# Designing a minibinder for a DUF2147 domain

The binder covers a stretch of β-strands and the loops around them on a DUF2147 domain-containing protein from Alphaproteobacteria. This surface mixes hydrophobic side chains, charged groups and exposed backbone, and the 82-residue binder meets it mainly with two helices and a tail. Every structure and binding effect described here comes from computation, not measurement.

Target sequence: MKMNRLRMVMVSAFAAGAAFASSAYADPIEGVWKTQPDRKNLISHIQISECKGKFCGKILSAYDSSGKEVKTPNIGKQLFWDVASEGGGKYGGGEFWVPLIDVDVDPKITLSGNSLTVKGCEHVVCGHQTWTRLSDK

Starting binder: MAKERKLSKKERKKQLAFMKKVAKRLAKKGAKLIVGDDYVELTYRENGKEKTVRLPAKDEKSGEDSPFSKIFNIIAKIDPPL

A model of the two together, with the target as the first chain:
Amino acid sequence: MKMNRLRMVMVSAFAAGAAFASSAYADPIEGVWKTQPDRKNLISHIQISECKGKFCGKILSAYDSSGKEVKTPNIGKQLFWDVASEGGGKYGGGEFWVPLIDVDVDPKITLSGNSLTVKGCEHVVCGHQTWTRLSDK
Amino acid sequence: MAKERKLSKKERKKQLAFMKKVAKRLAKKGAKLIVGDDYVELTYRENGKEKTVRLPAKDEKSGEDSPFSKIFNIIAKIDPPL
Repeated sequence: MKMNRLRMVMVSAFAAGAAFASSAYADPIEGVWKTQPDRKNLISHIQISECKGKFCGKILSAYDSSGKEVKTPNIGKQLFWDVASEGGGKYGGGEFWVPLIDVDVDPKITLSGNSLTVKGCEHVVCGHQTWTRLSDK
Repeated sequence: MAKERKLSKKERKKQLAFMKKVAKRLAKKGAKLIVGDDYVELTYRENGKEKTVRLPAKDEKSGEDSPFSKIFNIIAKIDPPL
């Protein structure tokens, strides 16, 4: 009797832990955020999520003053990238794109509860906005 | 890190070049930024109305209270990422 047939072991007995529990460790900055109105009274929804071990912001959608969704050229584009947690609700590094003037600035972001102060500086010229959390998913 | 301080001549030159680049880009978007020798002036439309903000800009300093930062803060608030 040859035992050759019995060595087809059992590797498939368990789905090995390829279950990435990344959602269990979501950073408080992640979620969907609402911008301040622009000069055309449009607001955007920005999704902040992890990207390559850092944080990126993506323009999801835009709305007019009546709450109607509108199409704009920048929907789907990244607004900021390579932003890292600095601890204490502070985030920095990376780049923040200013679409109106097509320049990149150095972001500094402060999270406080459901409020996000988004600051950008370039050549010691700084501006900021305040975004409001819409969801943490 | 540094709060307000006086910029070096080299830093001021880069800052002025950046503001002139911003002015060039704004002109394509229906807003006007004048970077003069001793002032900065932004003209833009908001809710169908034309608004103008003019600030003195001699001896530009760093930080959020600088005249250029005050203008840039308006830009950042009136046209967020769309």

Mutations are always in the binder, and each mutant is made from, and compared with, the best design so far.

## The end of helix 2 and the tail

What happens with K29R in helix 1 and A76R and I78A in helix 2? Predicted affinity is far lower, and the starting design stays. Originally, K29 touches target L100, A76 hydrogen-bonds through its backbone to target Q129, and I78 rests against target R39. The mutant has no reliable pose, so the cause is unclear.

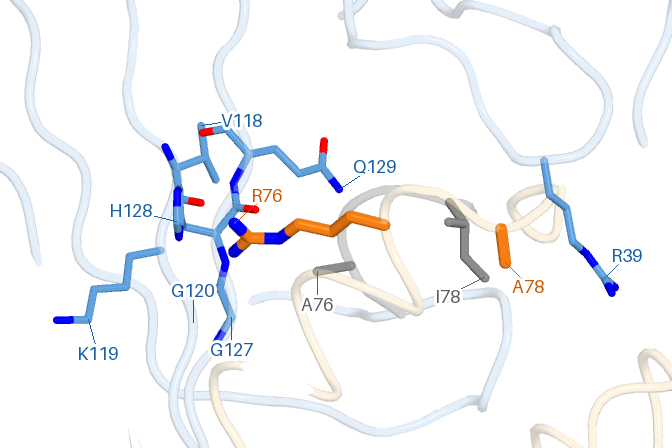
A76R and I78A overlaid on the earlier pose near target R39, H128 and Q129, with old side chains gray, new ones orange and target residues blue. In every panel, a dashed line is a polar contact in that particular model; the text follows the consensus of the predictions, so the two can differ.

How do N73T and A76L in helix 2 fare with P80D in the tail? The modelled interaction gets stronger, and all three are carried forward. L76 keeps the backbone bond to target Q129 and adds packing against V98, G127 and H128, plausibly filling space that alanine leaves empty. T73 still bonds to the backbone of target H128, though no longer to its side chain. D80 gains a backbone bond to target D38, despite their like charges.

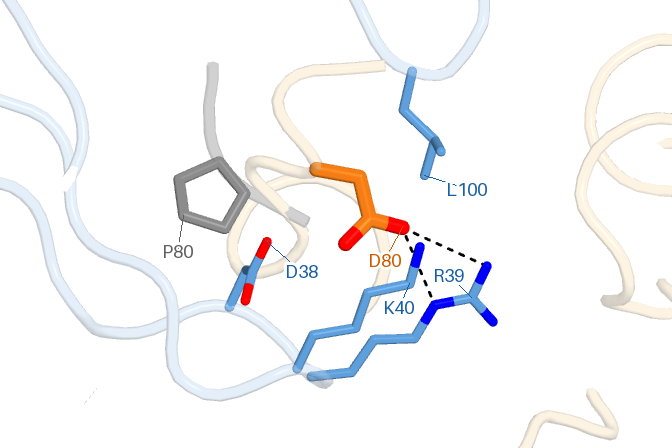
P80D near target D38, R39 and K40, with the old binder overlaid on the new pose.

## Around the target's valines

What follows from F18L in helix 1 with F72L and K77E in helix 2? The set is predicted to diminish binding greatly. The pose shifts, with L18 losing target E122 and H123, and L72 losing target I101 and V105. E77 forms a salt bridge with target R39 but sits near the acidic D38. Leucines may be too small to replace these rings.

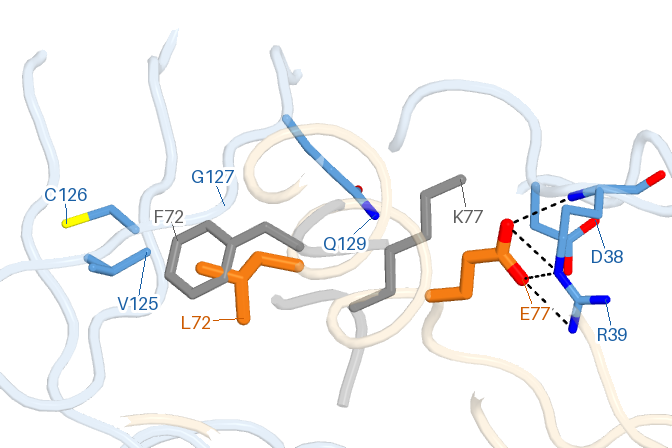
K77E and F72L near target D38, R39, V125 and C126, with the old binder overlaid on the new pose.

And K14H in helix 1, F72Y in helix 2 and D79R in the tail? Predicted affinity decreases sharply. H14 still touches target H123, but Y72 loses target I101 and V105, perhaps because its hydroxyl suits that oily spot poorly. R79 gives up a hydrogen bond to target S44 and lies against D38 instead.

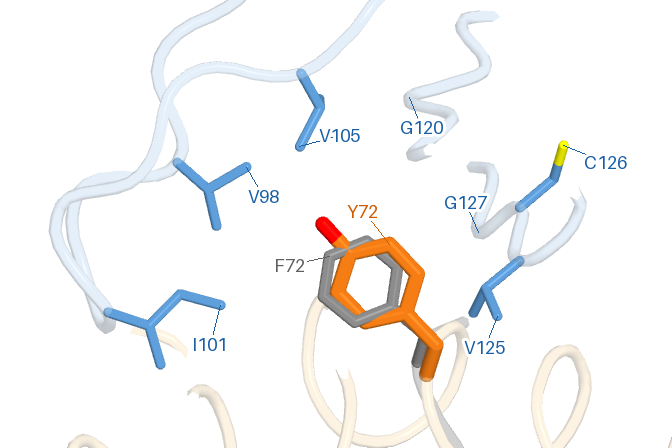
F72Y among target I101, V105, V125 and C126.

What about Q15R in helix 1, E46K in strand 2 and L82A at the tail's tip? Predicted affinity is higher, making this the best design so far. R15 stays on target V125 but loses a bond to the V124 backbone. K46 bonds to the backbone of target P37, which glutamate, lacking a side-chain donor, cannot do. A82 leaves target L100 and makes backbone bonds to target T72 and N74. Better anchoring at this edge may explain the gain, though no mutation is tested alone.

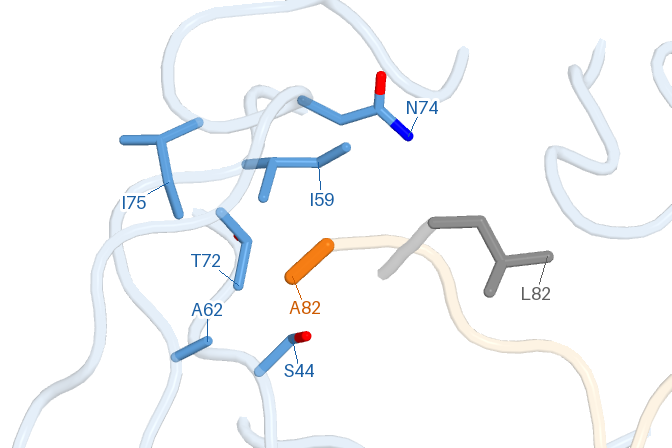
L82A near target T72 and N74, with the old binder overlaid on the new pose.

How does the binder respond to L7M in its opening loop, L26A in helix 1 and L76P in helix 2? The combination is computed to be highly unfavorable, and no dependable pose emerges. Before mutation, L7 touches target V124, and L26 covers target L100 and I101. Alanine offers much less hydrophobic surface, and proline could distort the helix beside target Q129.

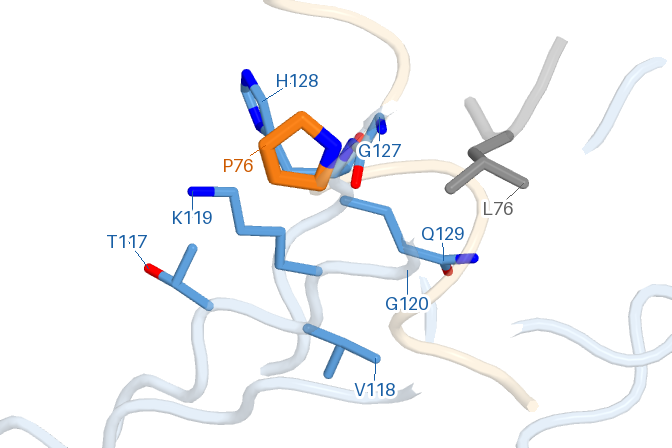
L76P overlaid on the earlier pose near target G127, H128 and Q129.

## Along the two helices

What comes of K14A in helix 1, E64Y in the loop before helix 2, and L76F? Predicted affinity is about the same, so the mutant is not adopted. F76 reaches further than leucine, adding target F96, V118, K119 and G120, while A14 still touches target H123. Y64 trades the salt bridge with target K119 for packing on C121, V124 and C126, and binder T73 loses its backbone partner at target H128. Gains and losses may cancel.

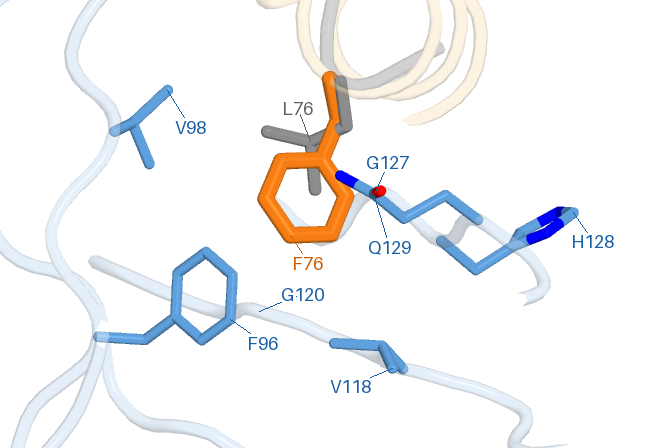
L76F among target F96, V98, V118 and H128.

Where do F18L, M19S and K29R, all in helix 1, lead? The modelled interaction gets much weaker. L18 loses target H123, and the small, polar S19 no longer holds target V125, which probably leaves this patch poorly covered. R29 keeps the lysine's contacts with target R39 and L100 but brings its positive charge close to R39.

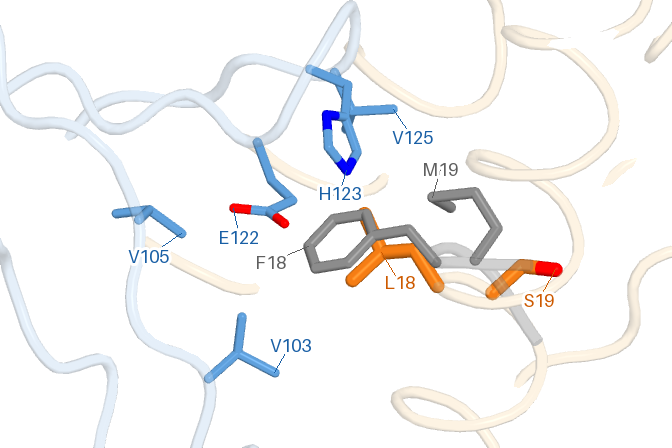
F18L and M19S near target V103, H123 and V125.

How does L76F do alongside S62Q in the loop and S69Y in helix 2? Predicted affinity is much lower. F76 makes the same broad contacts as before, and Q62 only grazes target H123. Y69 moves onto target V125, losing serine's hydrogen bond to the C126 backbone, while binder L7, R15 and F18 all lose contacts. Since the earlier F76 mutant holds level, the bulky tyrosine is the likelier cause.

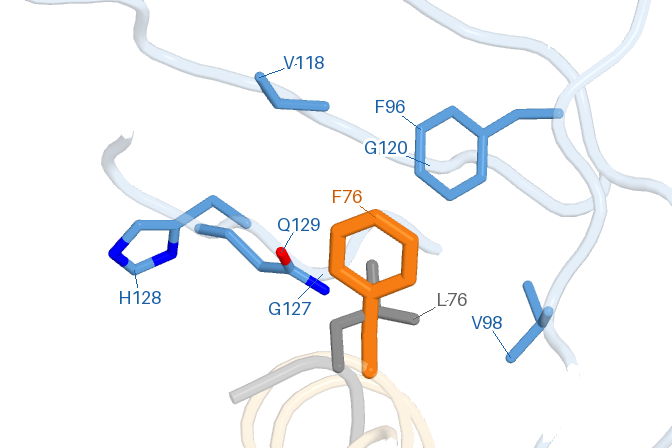
L76F near target F96, V98, G120 and G127.

## The target's L100 to D102 segment

What is the effect of R25I in helix 1 with T73Q and I78Q in helix 2? Predicted affinity decreases steeply, and the binder cannot be placed with confidence. R25 normally forms a salt bridge with target D102 and hydrogen-bonds to the backbone of I101 and D102; isoleucine can do neither. The glutamines may also disturb T73's bond to target H128 and I78's packing on target R39 and L100.

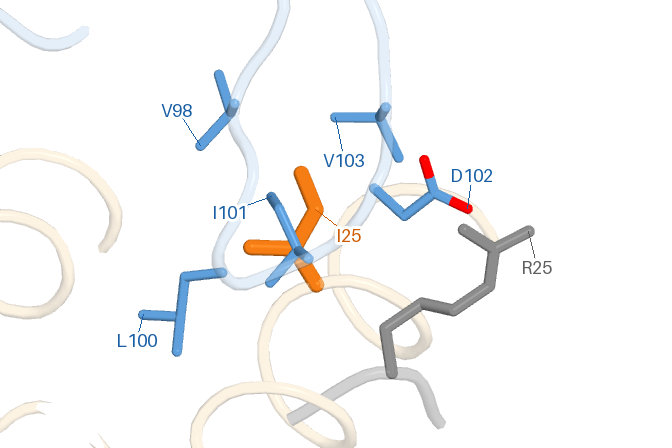
R25I overlaid on the earlier pose near target I101 and D102.

What if the mutations are K29I, L76I and I78K? They are predicted to diminish binding severely, with no trustworthy pose. In the best design so far, K29 and I78 both contact target R39 and L100. A lysine at 78 could repel that arginine, and the branched isoleucine at 76 may fit against target V98 less well than leucine.

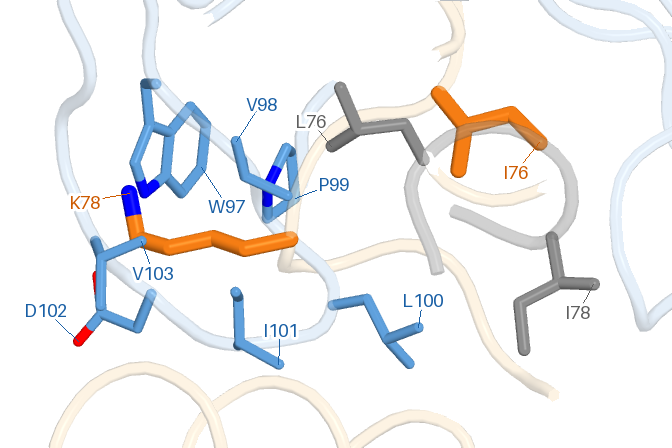
L76I and I78K overlaid on the earlier pose near target V98, L100 and I101.

How do R25L and K29Y in helix 1 combine with F72S in helix 2? The result is computed to be very unfavorable, and the pose is again uncertain. Leucine cannot pair with target D102, tyrosine replaces the lysine beside target L100, and serine removes the ring that spans target I101, V105, V125 and C126. Any of these could contribute.

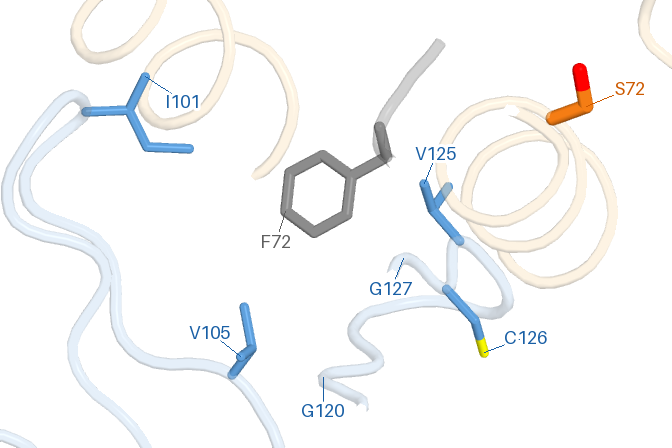
F72S overlaid on the earlier pose near target I101, V105 and V125.

And R25V with E64F in the loop and F68M in helix 2? The modelled interaction gets far weaker. V25 still touches target I101 but loses arginine's hydrogen bonds and salt bridge. F64 lies against target K119 without pairing with its charge, and M68 hardly reaches target V125. New packing by F64 on target C126 and G127 apparently cannot compensate.

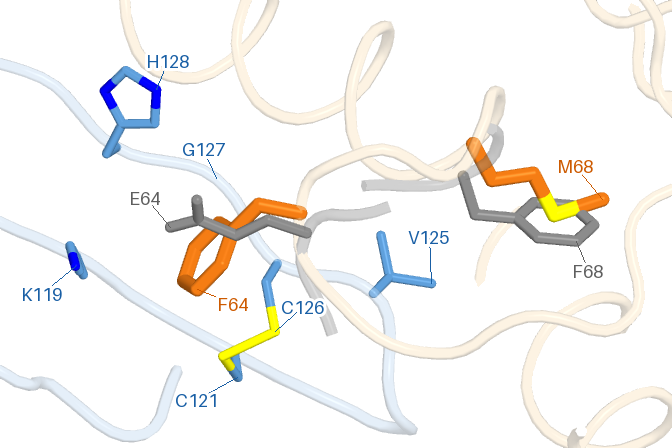
E64F and F68M near target K119, V125 and C126.

## The binder's two ends

What do F68S in helix 2 and D79P and P81Q in the tail bring? Predicted affinity is far lower. The pose shifts, and S68 loses target V125. P79 gives up aspartate's contacts with target V98 and L100, and Q81 leaves target N74 and L79 for T72. Moving a proline probably reshapes the tail.

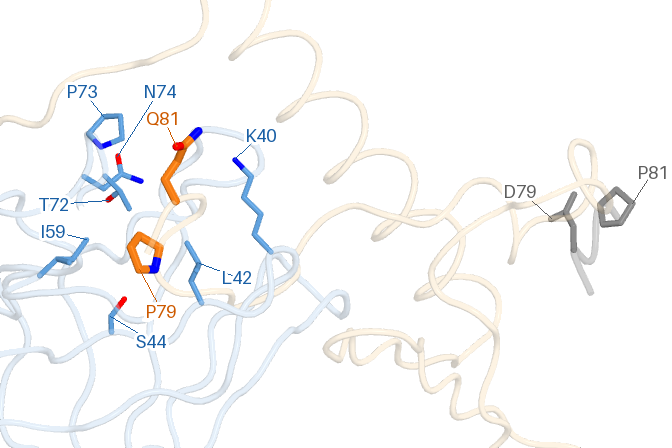
P81Q and D79P near target S44, T72 and N74, with the old binder overlaid on the new pose.

How does F18L fare with I78F in helix 2 and D80N in the tail? Predicted affinity decreases greatly. L18 loses target V103, while F78 stays on target R39 and L100. The neutral N80 gains hydrogen bonds to target I43 and S44 but forfeits the salt bridges that D80 by now makes with target R39 and K40. The lost charge and smaller side chain at 18 may both matter.

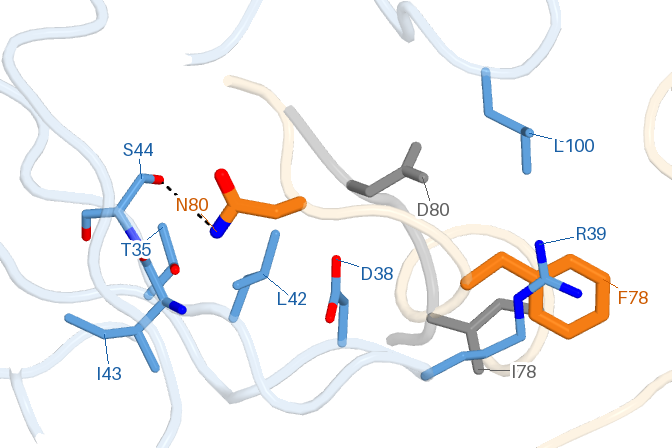
D80N and I78F near target R39, I43, S44 and L100.

What happens with L7Y in the opening loop, R15L in helix 1 and L76E in helix 2? Predicted affinity is much lower, and no convincing pose is found. L7 and R15 ordinarily rest on target V124 and V125. Glutamate at 76 would put a charge against the hydrophobic target V98, a plausible but unconfirmed cause.

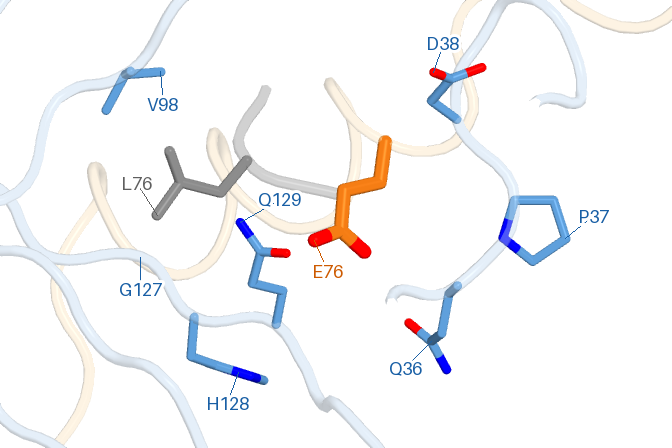
L76E overlaid on the earlier pose near target V98, H128 and Q129.

## What this target wants

The best design overall carries Q15R, E46K, N73T, A76L, P80D and L82A. Its modelled interface is confident, and its predicted affinity is far higher than the starting binder's.

Final binder: MAKERKLSKKERKKRLAFMKKVAKRLAKKGAKLIVGDDYVELTYRKNGKEKTVRLPAKDEKSGEDSPFSKIFTIILKIDDPA

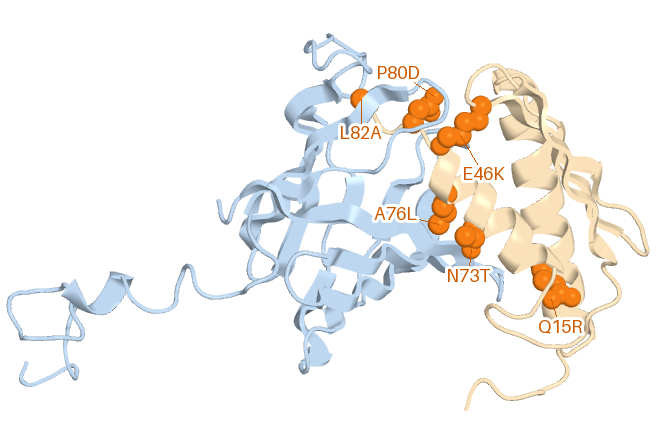
The whole final complex, with the target pale blue, the binder pale orange and side chains that differ from the start as orange spheres.

Because mutations come in groups, each position's role is an inference. The predictions favor a hydrophobic core, with binder F18, M19, L26, F68 and F72 covering target L100, I101, V103, V105 and V125. Binder position 76 suits leucine against target V98, and phenylalanine can be tolerated.

Around that core, they favor arginine at binder position 25 for target D102, aspartate at 80 for target R39 and K40, and lysine at 46 for the target P37 backbone. Small hydroxyl side chains at 69 and 73 can bond to the target backbone at C126 and H128, and a tail ending in alanine can lie along target T72 and N74.

The predictions argue against shrinking the core side chains, making binder position 25 hydrophobic, or putting a charge or proline at 76. They also give little reason to trade a salt bridge for extra packing.